Target, a PPE family domain-containing protein from Pseudomonadota: MAELAAPMGEWAVESLIQGAWMREYHEWEKATKSYFDGQCSRAGTAKPDWKGKVPGITRAASHVDRVRAQLSLFSATISEGTLAILDEQRNRINVAKHEDEYFATEQDYLDLINAVSAFWNELATQEEFTMSR

Starting nanobody: QVQLQESGGGLVQAGGSLRLSCAASGSIFRIYLMGWYRQAPGKQRELVAHSLENGTTNYADSVKGRFTISRDNAKNTVYLQMNSLKPEDTAVYYCNAFVRTRDGTFGRYWGQGTQVTVSS

Predicted structure:
């Protein structure tokens, strides 16, 4: 017997939360790629390989692993708590894409947007490039 | 995308005061930080002070108690009040901002610099 669908409003709200959650994470990935590509361009170095291996990582590298490599290259520091939350959010998004039993909660979304905001606020205080011209 | 324009530099006697201003303009969605750096001839550029959008400030030890940073978020402008100036404060002062532009990208922007000269 097909189960009756939840009221349209509740289902639509849950779908919007999941979509916003996934989109917010992917927008953060895009913004970090753009930011560090720009930093490398200003430094006169090759752009990062956002698909390549990361030294010391034997598993498939995550985007956070690659961001850590860029932070190290430019002597910038982001708190491990912020980075850990972002990496965990990536892991949860991957589960949600491949398994129908995981659904984003409002708390998942809030944790993500707070971690993204913390990332950029922390980065704003770091001088990654000290030479003008 | 984003331009920073400093003003207020000049020549002043030791013990005097100057007030620097820097206005940001262009494709600005959000300014996370505005601040001041300085560079004397033959020296590395160093942080003088910065202000986060929430009002949190940070100062170099060499200027604490003498310099005050303030920010007018409505005008996208940062100020540096420099009191009790010393010859060692002689430098080009650069405005700096960390900005999210309207196309969603993040960047750090610099002004052209303004000369401050403190004579003894």
């Amino acid at each position: 017997m097909a189960e009756l669908a939840a009221p349209m409003g509740e289902w639509a709200v849950e779908s919007l939360i999941q979509g916003a959650w996934m989109r917010e994470y992917h927008e953060w990935e895009k913004a970090t790629k753009s930011y560090f590509d720009g930093q490398c361009s200003r430094a006169g170095t090759a752009k990062p390989d956002w698909k390549g291996k990361v030294p010391g990582i034997t598993r498939a590298a995550s985007h956070v692993d690659r961001v850590r490599a860029q932070l190290s290259l430019f002597s910038a520091t982001i708190s491990e708590g912020t980075l850990a939350i972002l990496d965990e959010q990536r892991n949860r998004i991957n589960v949600a894409k491949h398994e129908d039993e995981y659904f984003a909660t409002e708390q998942d979304y809030l944790d993500l947007i707070n971690a993204v905001s913390a990332f950029w606020n922390e980065l704003a205080t770091q001088e990654e490039f000290t030479m003008s011209r | 995308q984003v331009q920073l324009q400093e003003s207020g530099g000049g020549l002043v006697q030791a013990g005097g005061s100057l007030r620097l201003s820097c206005a940001a303009s262009g494709s600005i969605f959000r300014i996370y930080l505005m601040g001041w750096y300085r560079q004397a001839p033959g020296k590395q550029r160093e942080l003088v002070a910065h202000s986060l959008e929430n009002g949190t400030t940070n100062y170099a030890d060499s200027v604490k108690g003498r310099f005050t940073i303030s920010r007018d978020n409505a005008k996208n402008t940062v100020y540096l009040q420099m009191n009790s100036l010393k010859p060692e404060d002689t430098a080009v002062y650069y405005c700096n901002a960390f900005v999210r532009t309207r196309d969603g990208t993040f960047g750090r922007y610099w002004g052209q610099g303004t000369q401050v000269t403190v004579s003894s």

The site was a largely helical surface comprising target residues A31, S34 and Y35 and the stretch from S117 to R133. At the outset, nanobody residues Y32, F98 and F106 gathered around the target's W120, while L33, H50 and L52 lay against its T125. Numbering is sequential along each chain rather than by an antibody scheme. All structures, and all judgements of whether binding rose, fell or held, were computed rather than measured. Each variant was made from the best design so far, termed the baseline.

## Variant 1: positions 53 and 108

E to I at position 53 with R to L at position 108 was, in short, predicted to be far worse. In CDR3, R108 had hydrogen-bonded to the target backbone at L123, A124 and Q126 and formed a salt bridge with E127, which leucine cannot do. E53 had only grazed the target's N121. The variant could not be placed reliably, and neither edit was retained.

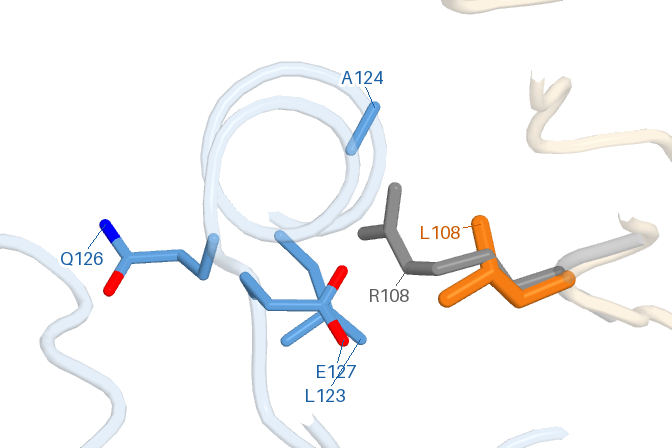
R to L at position 108, overlaid on the baseline pose near target L123, A124, Q126 and E127, with the old side chain gray, the new orange and the target blue. Only one of the repeated predictions is pictured each time, with dashes for its possible hydrogen bonds; the text counts only contacts that most of the models share.

## Variant 2: position 108

With R to V at position 108, the nanobody behaved in the model as a severely compromised binder. No dependable pose emerged. This isolated edit suggested that arginine's long, charged side chain anchored the complex, and that its loss could have sufficed to explain variant 1.

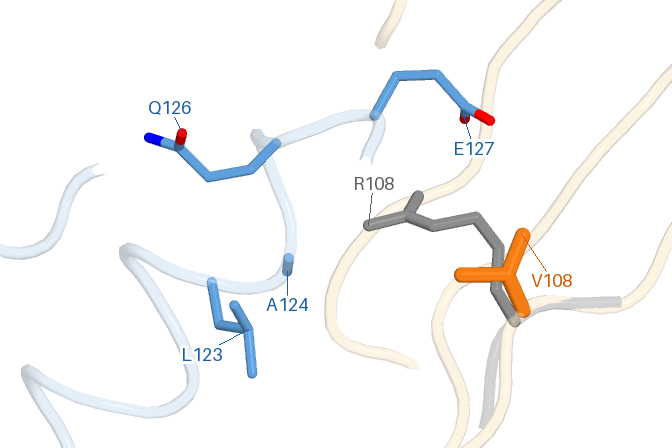
R to V at position 108, overlaid on the baseline pose near target L123, A124, Q126 and E127.

## Variant 3: positions 32 and 98

After Y to F at position 32 and F to I at position 98, the complex was expected to form far less readily. Y32 in CDR1 had rested on the target's W120, and F98 in CDR3 on Y35, W120, L123 and A124. The pose became uncertain, and the effects of losing a hydroxyl and losing a ring could not be separated here.

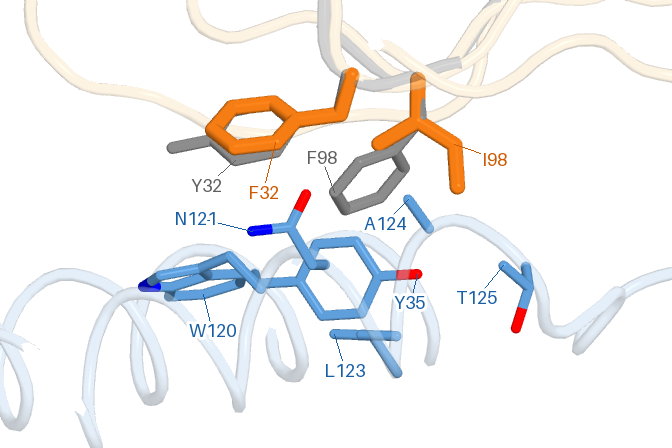
Y to F at position 32 and F to I at position 98, overlaid on the baseline pose near target Y35, W120, L123 and A124.

## Variant 4: positions 33 and 52

L to G at position 33 with L to N at position 52 rendered the nanobody much less potent in predicted binding. Both leucines had covered the target's T125, and L33 also met A124. Removing so much nonpolar surface plausibly explained the lack of a credible pose, although neither edit could be singled out.

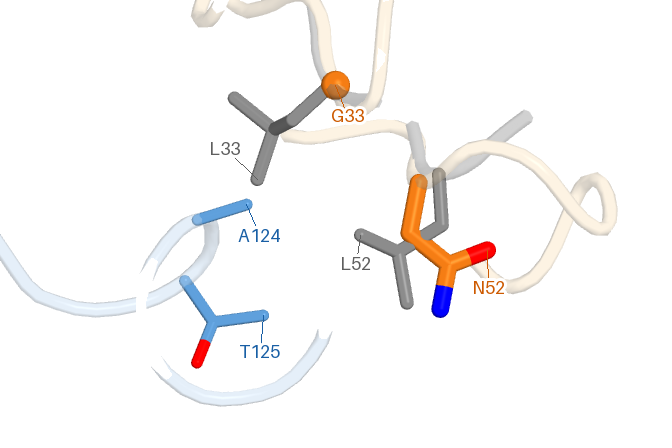
L to G at position 33 and L to N at position 52, overlaid on the baseline pose near target A124 and T125.

## Variant 5: positions 58 and 106

N to K at position 58 with F to P at position 106 counted as a gain for predicted binding. In CDR3, proline kept phenylalanine's contacts with target A31 and W120 but lost Y35, while the nanobody's E53 gained a hydrogen bond to N121. Position 58 made no lasting contact either way. Proline may have stiffened the loop, but credit could not be apportioned. Both edits entered the baseline.

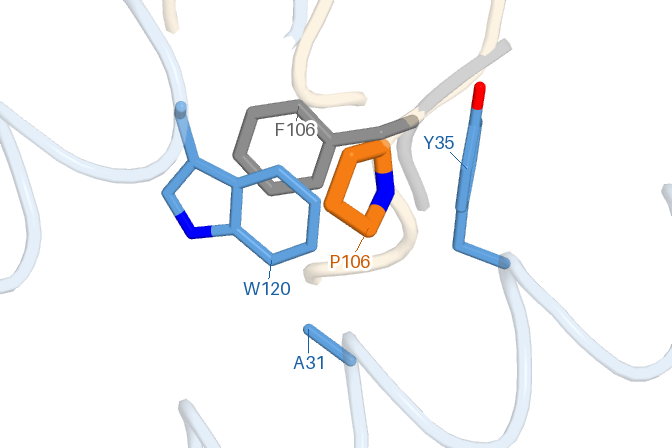
F to P at position 106, with target A31, Y35 and W120.

## Variant 6: position 52

In a word, the prediction for L to I at position 52 was neutral. Leucine in CDR2 had packed against the target's T125, whereas isoleucine only brushed T125 and N121. The nanobody's E53 gained a hydrogen bond to S117, and its F98 lost contact with L123. Close packing at position 52 appeared dispensable, and the baseline stood.

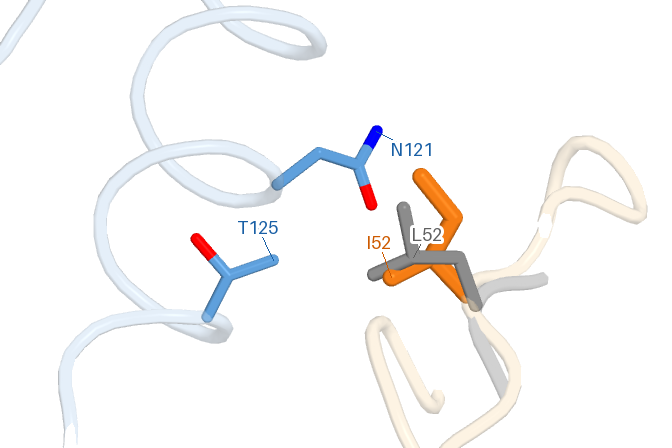
L to I at position 52, with target N121 and T125.

## Variant 7: positions 54 and 105

The variant carrying N to L at position 54 and T to V at position 105 was modelled as a much poorer binder. N54 in CDR2 had made no steady contact, and T105 in CDR3 had scarcely reached the target's S34. These contacts did not explain why no convincing pose was found.

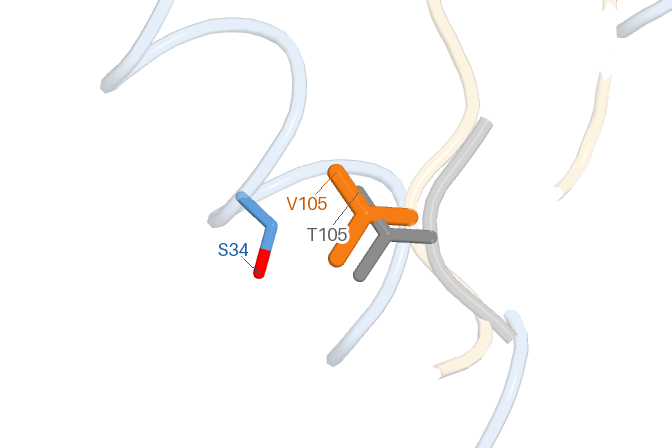
T to V at position 105, with target S34.

## Variant 8: position 106

With P to Y at position 106, the complex was predicted to form more readily. Tyrosine preserved the packing on target A31 and W120 and added a hydrogen bond to W120. Elsewhere, the nanobody's Y32 gained contact with N121 and its F98 lost L123. A ring able both to pack and to hydrogen-bond probably suited this position, and the edit was carried forward.

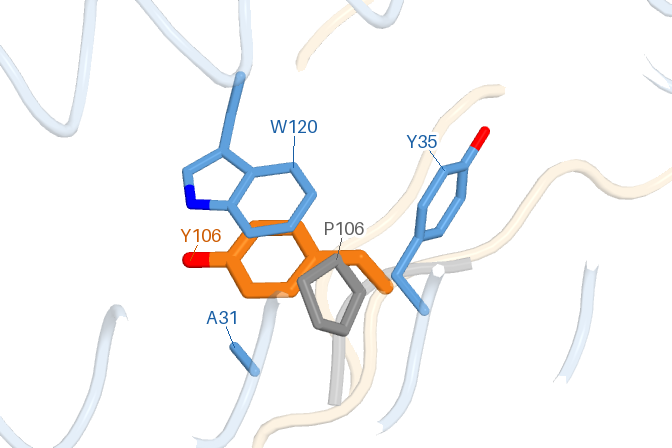
P to Y at position 106, with target A31, Y35 and W120.

## Variant 9: positions 32 and 108

Y to S at position 32 with R to E at position 108 left the nanobody far weaker in computed binding, without a reliable pose. Y32 had packed on target W120 and N121, while R108 had hydrogen-bonded to the backbone of A124 and Q126 and lain against E128. Serine removed a ring and glutamate brought negative charge toward an acidic patch, so either could have been damaging.

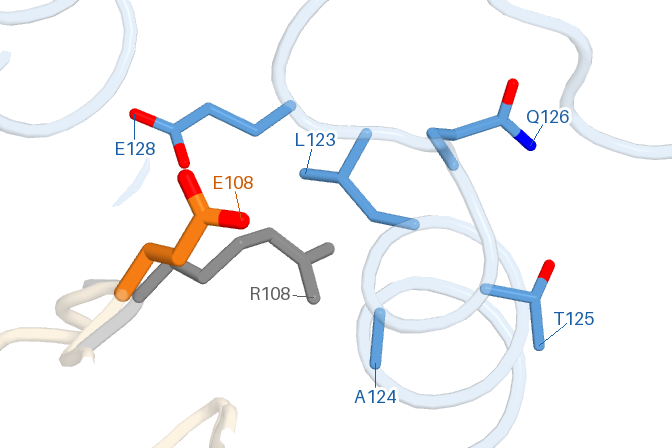
R to E at position 108, overlaid on the baseline pose near target A124, Q126 and E128.

## Variant 10: position 105

T to V at position 105 could be called neutral for predicted binding. Threonine's faint contact with the target's S34 disappeared at no evident cost, and the baseline was unchanged. This pointed to the edit at position 54 as the likelier problem in variant 7, although position 106 had changed in the meantime.

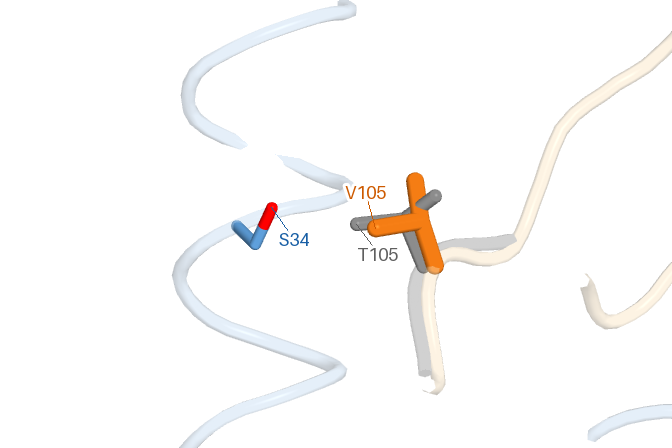
T to V at position 105, with target S34.

## Variant 11: positions 52 and 100

L to T at position 52 with R to K at position 100 was best summarized as a predicted improvement. Threonine only skimmed the target's T125, where leucine had packed, and position 100 in CDR3 had no persistent contact before or after. The contacts therefore offered no explanation for the gain. Both edits joined the baseline.

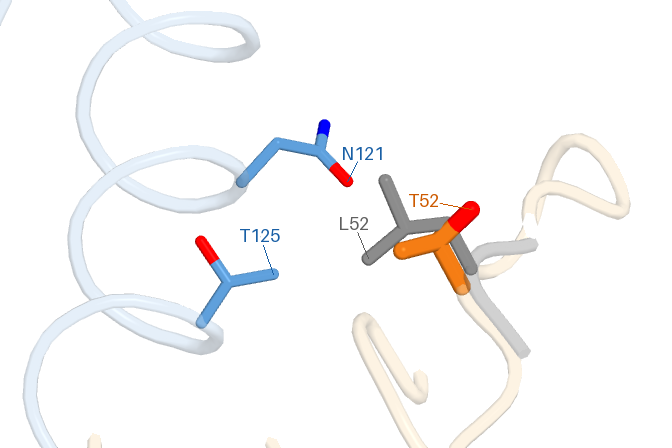
L to T at position 52, with target N121 and T125.

## Variant 12: positions 33 and 96

With L to I at position 33 and N to D at position 96, the nanobody behaved computationally as a badly impaired binder with no trustworthy pose. L33 had fitted against target A124 and T125, whereas N96 had no steady contact. Altered branching may have spoiled that fit, or the new negative charge may have been unwelcome near the target's E128.

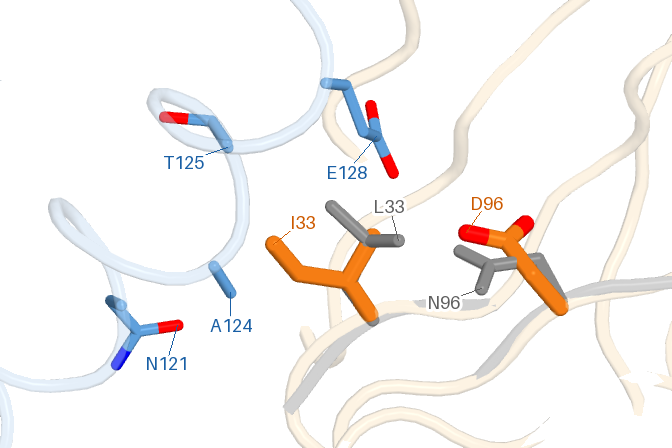
L to I at position 33 and N to D at position 96, overlaid on the baseline pose near target A124, T125 and E128.

## Variant 13: position 98

Following F to I at position 98, the complex was expected to assemble much less readily. Phenylalanine had bridged target Y35, W120 and A124, and without it no pose was well supported. Hydrophobicity alone seemed insufficient, with the broad, flat ring probably needed. This edit could by itself have accounted for variant 3.

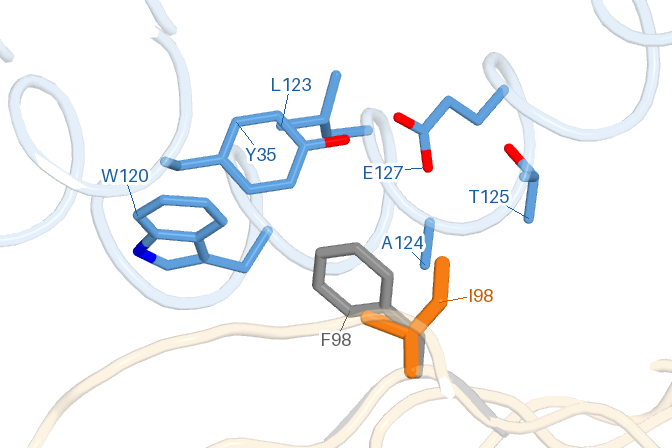
F to I at position 98, overlaid on the baseline pose near target Y35, W120 and A124.

## Variant 14: positions 32 and 33

Y to K at position 32 with L to F at position 33 made the nanobody far less potent in predicted binding. Lysine replaced the ring lying on target W120 and N121, while phenylalanine may have crowded A124 and T125, where leucine had sat. No secure pose remained, and the two effects were not distinguishable.

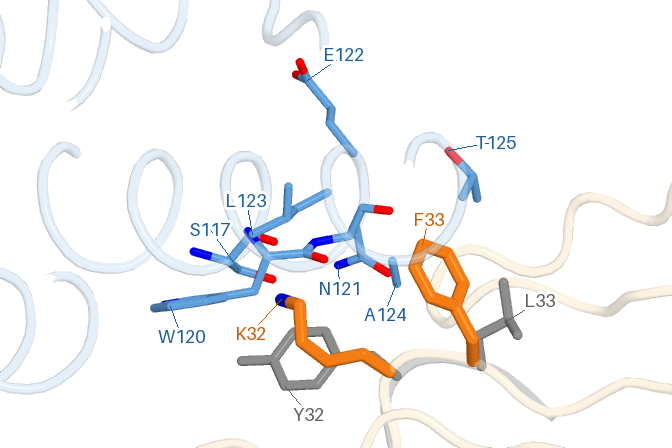
Y to K at position 32 and L to F at position 33, overlaid on the baseline pose near target W120, N121, A124 and T125.

## Variant 15: position 30

R to T at position 30 amounted to a draw in predicted binding. The CDR1 arginine's hydrogen bond to target S117 was lost, but the nanobody's E53 and N54 gained hydrogen bonds involving backbone atoms with N121, against which N54 also packed. These changes may have offset one another, and the baseline was kept.

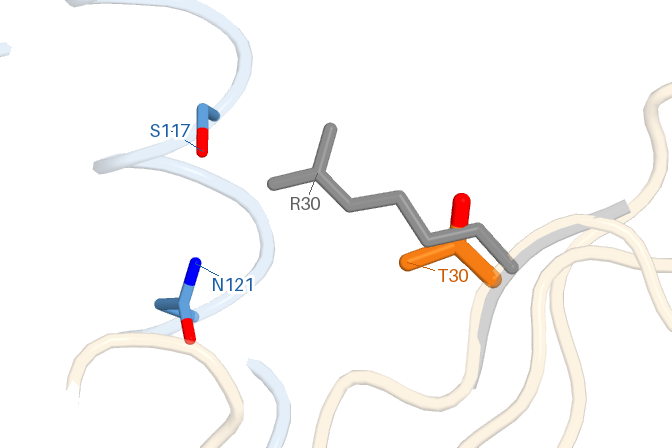
R to T at position 30, with target S117 and N121.

## The final design and the target's preferences

The best design was variant 11: QVQLQESGGGLVQAGGSLRLSCAASGSIFRIYLMGWYRQAPGKQRELVAHSTENGTTKYADSVKGRFTISRDNAKNTVYLQMNSLKPEDTAVYYCNAFVKTRDGTYGRYWGQGTQVTVSS

It differed from the start by T52, K58, K100 and Y106, and was predicted to bind far better, with a confidently modelled interface.

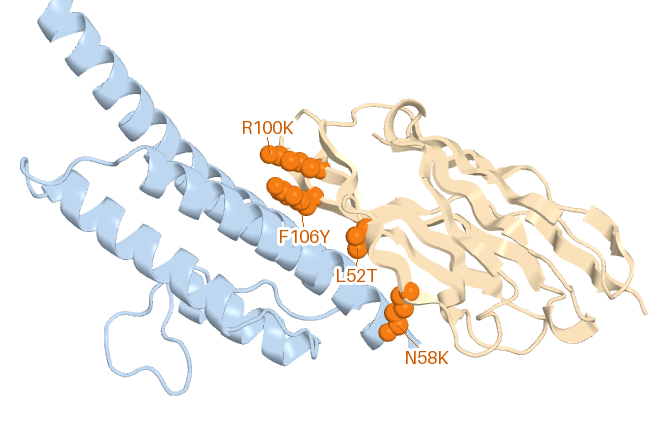
The final complex, with the target pale blue, the nanobody pale orange and side chains that differ from the start as orange spheres.

The predictions favored aromatic nanobody residues around the target's W120: phenylalanine at 98, tyrosine at 106 and probably tyrosine at 32. They also favored arginine at 108, which finally bonded to the target's A124 backbone and formed salt bridges with E127 and E128. Leucine at 33 appeared to suit A124 and T125, although positions 32 and 33 were never edited alone. Framework residues Y37 and W110 extended the interface to target E128 and M131, but were not varied.

Positions 30, 52 and 105 tolerated the loss or loosening of their contacts. The clearest edits to avoid were replacing the ring at 98 with a branched aliphatic side chain and removing the charged hydrogen-bond donor at 108. Paired edits also argued, less firmly, against leucine at 54 and aspartate at 96.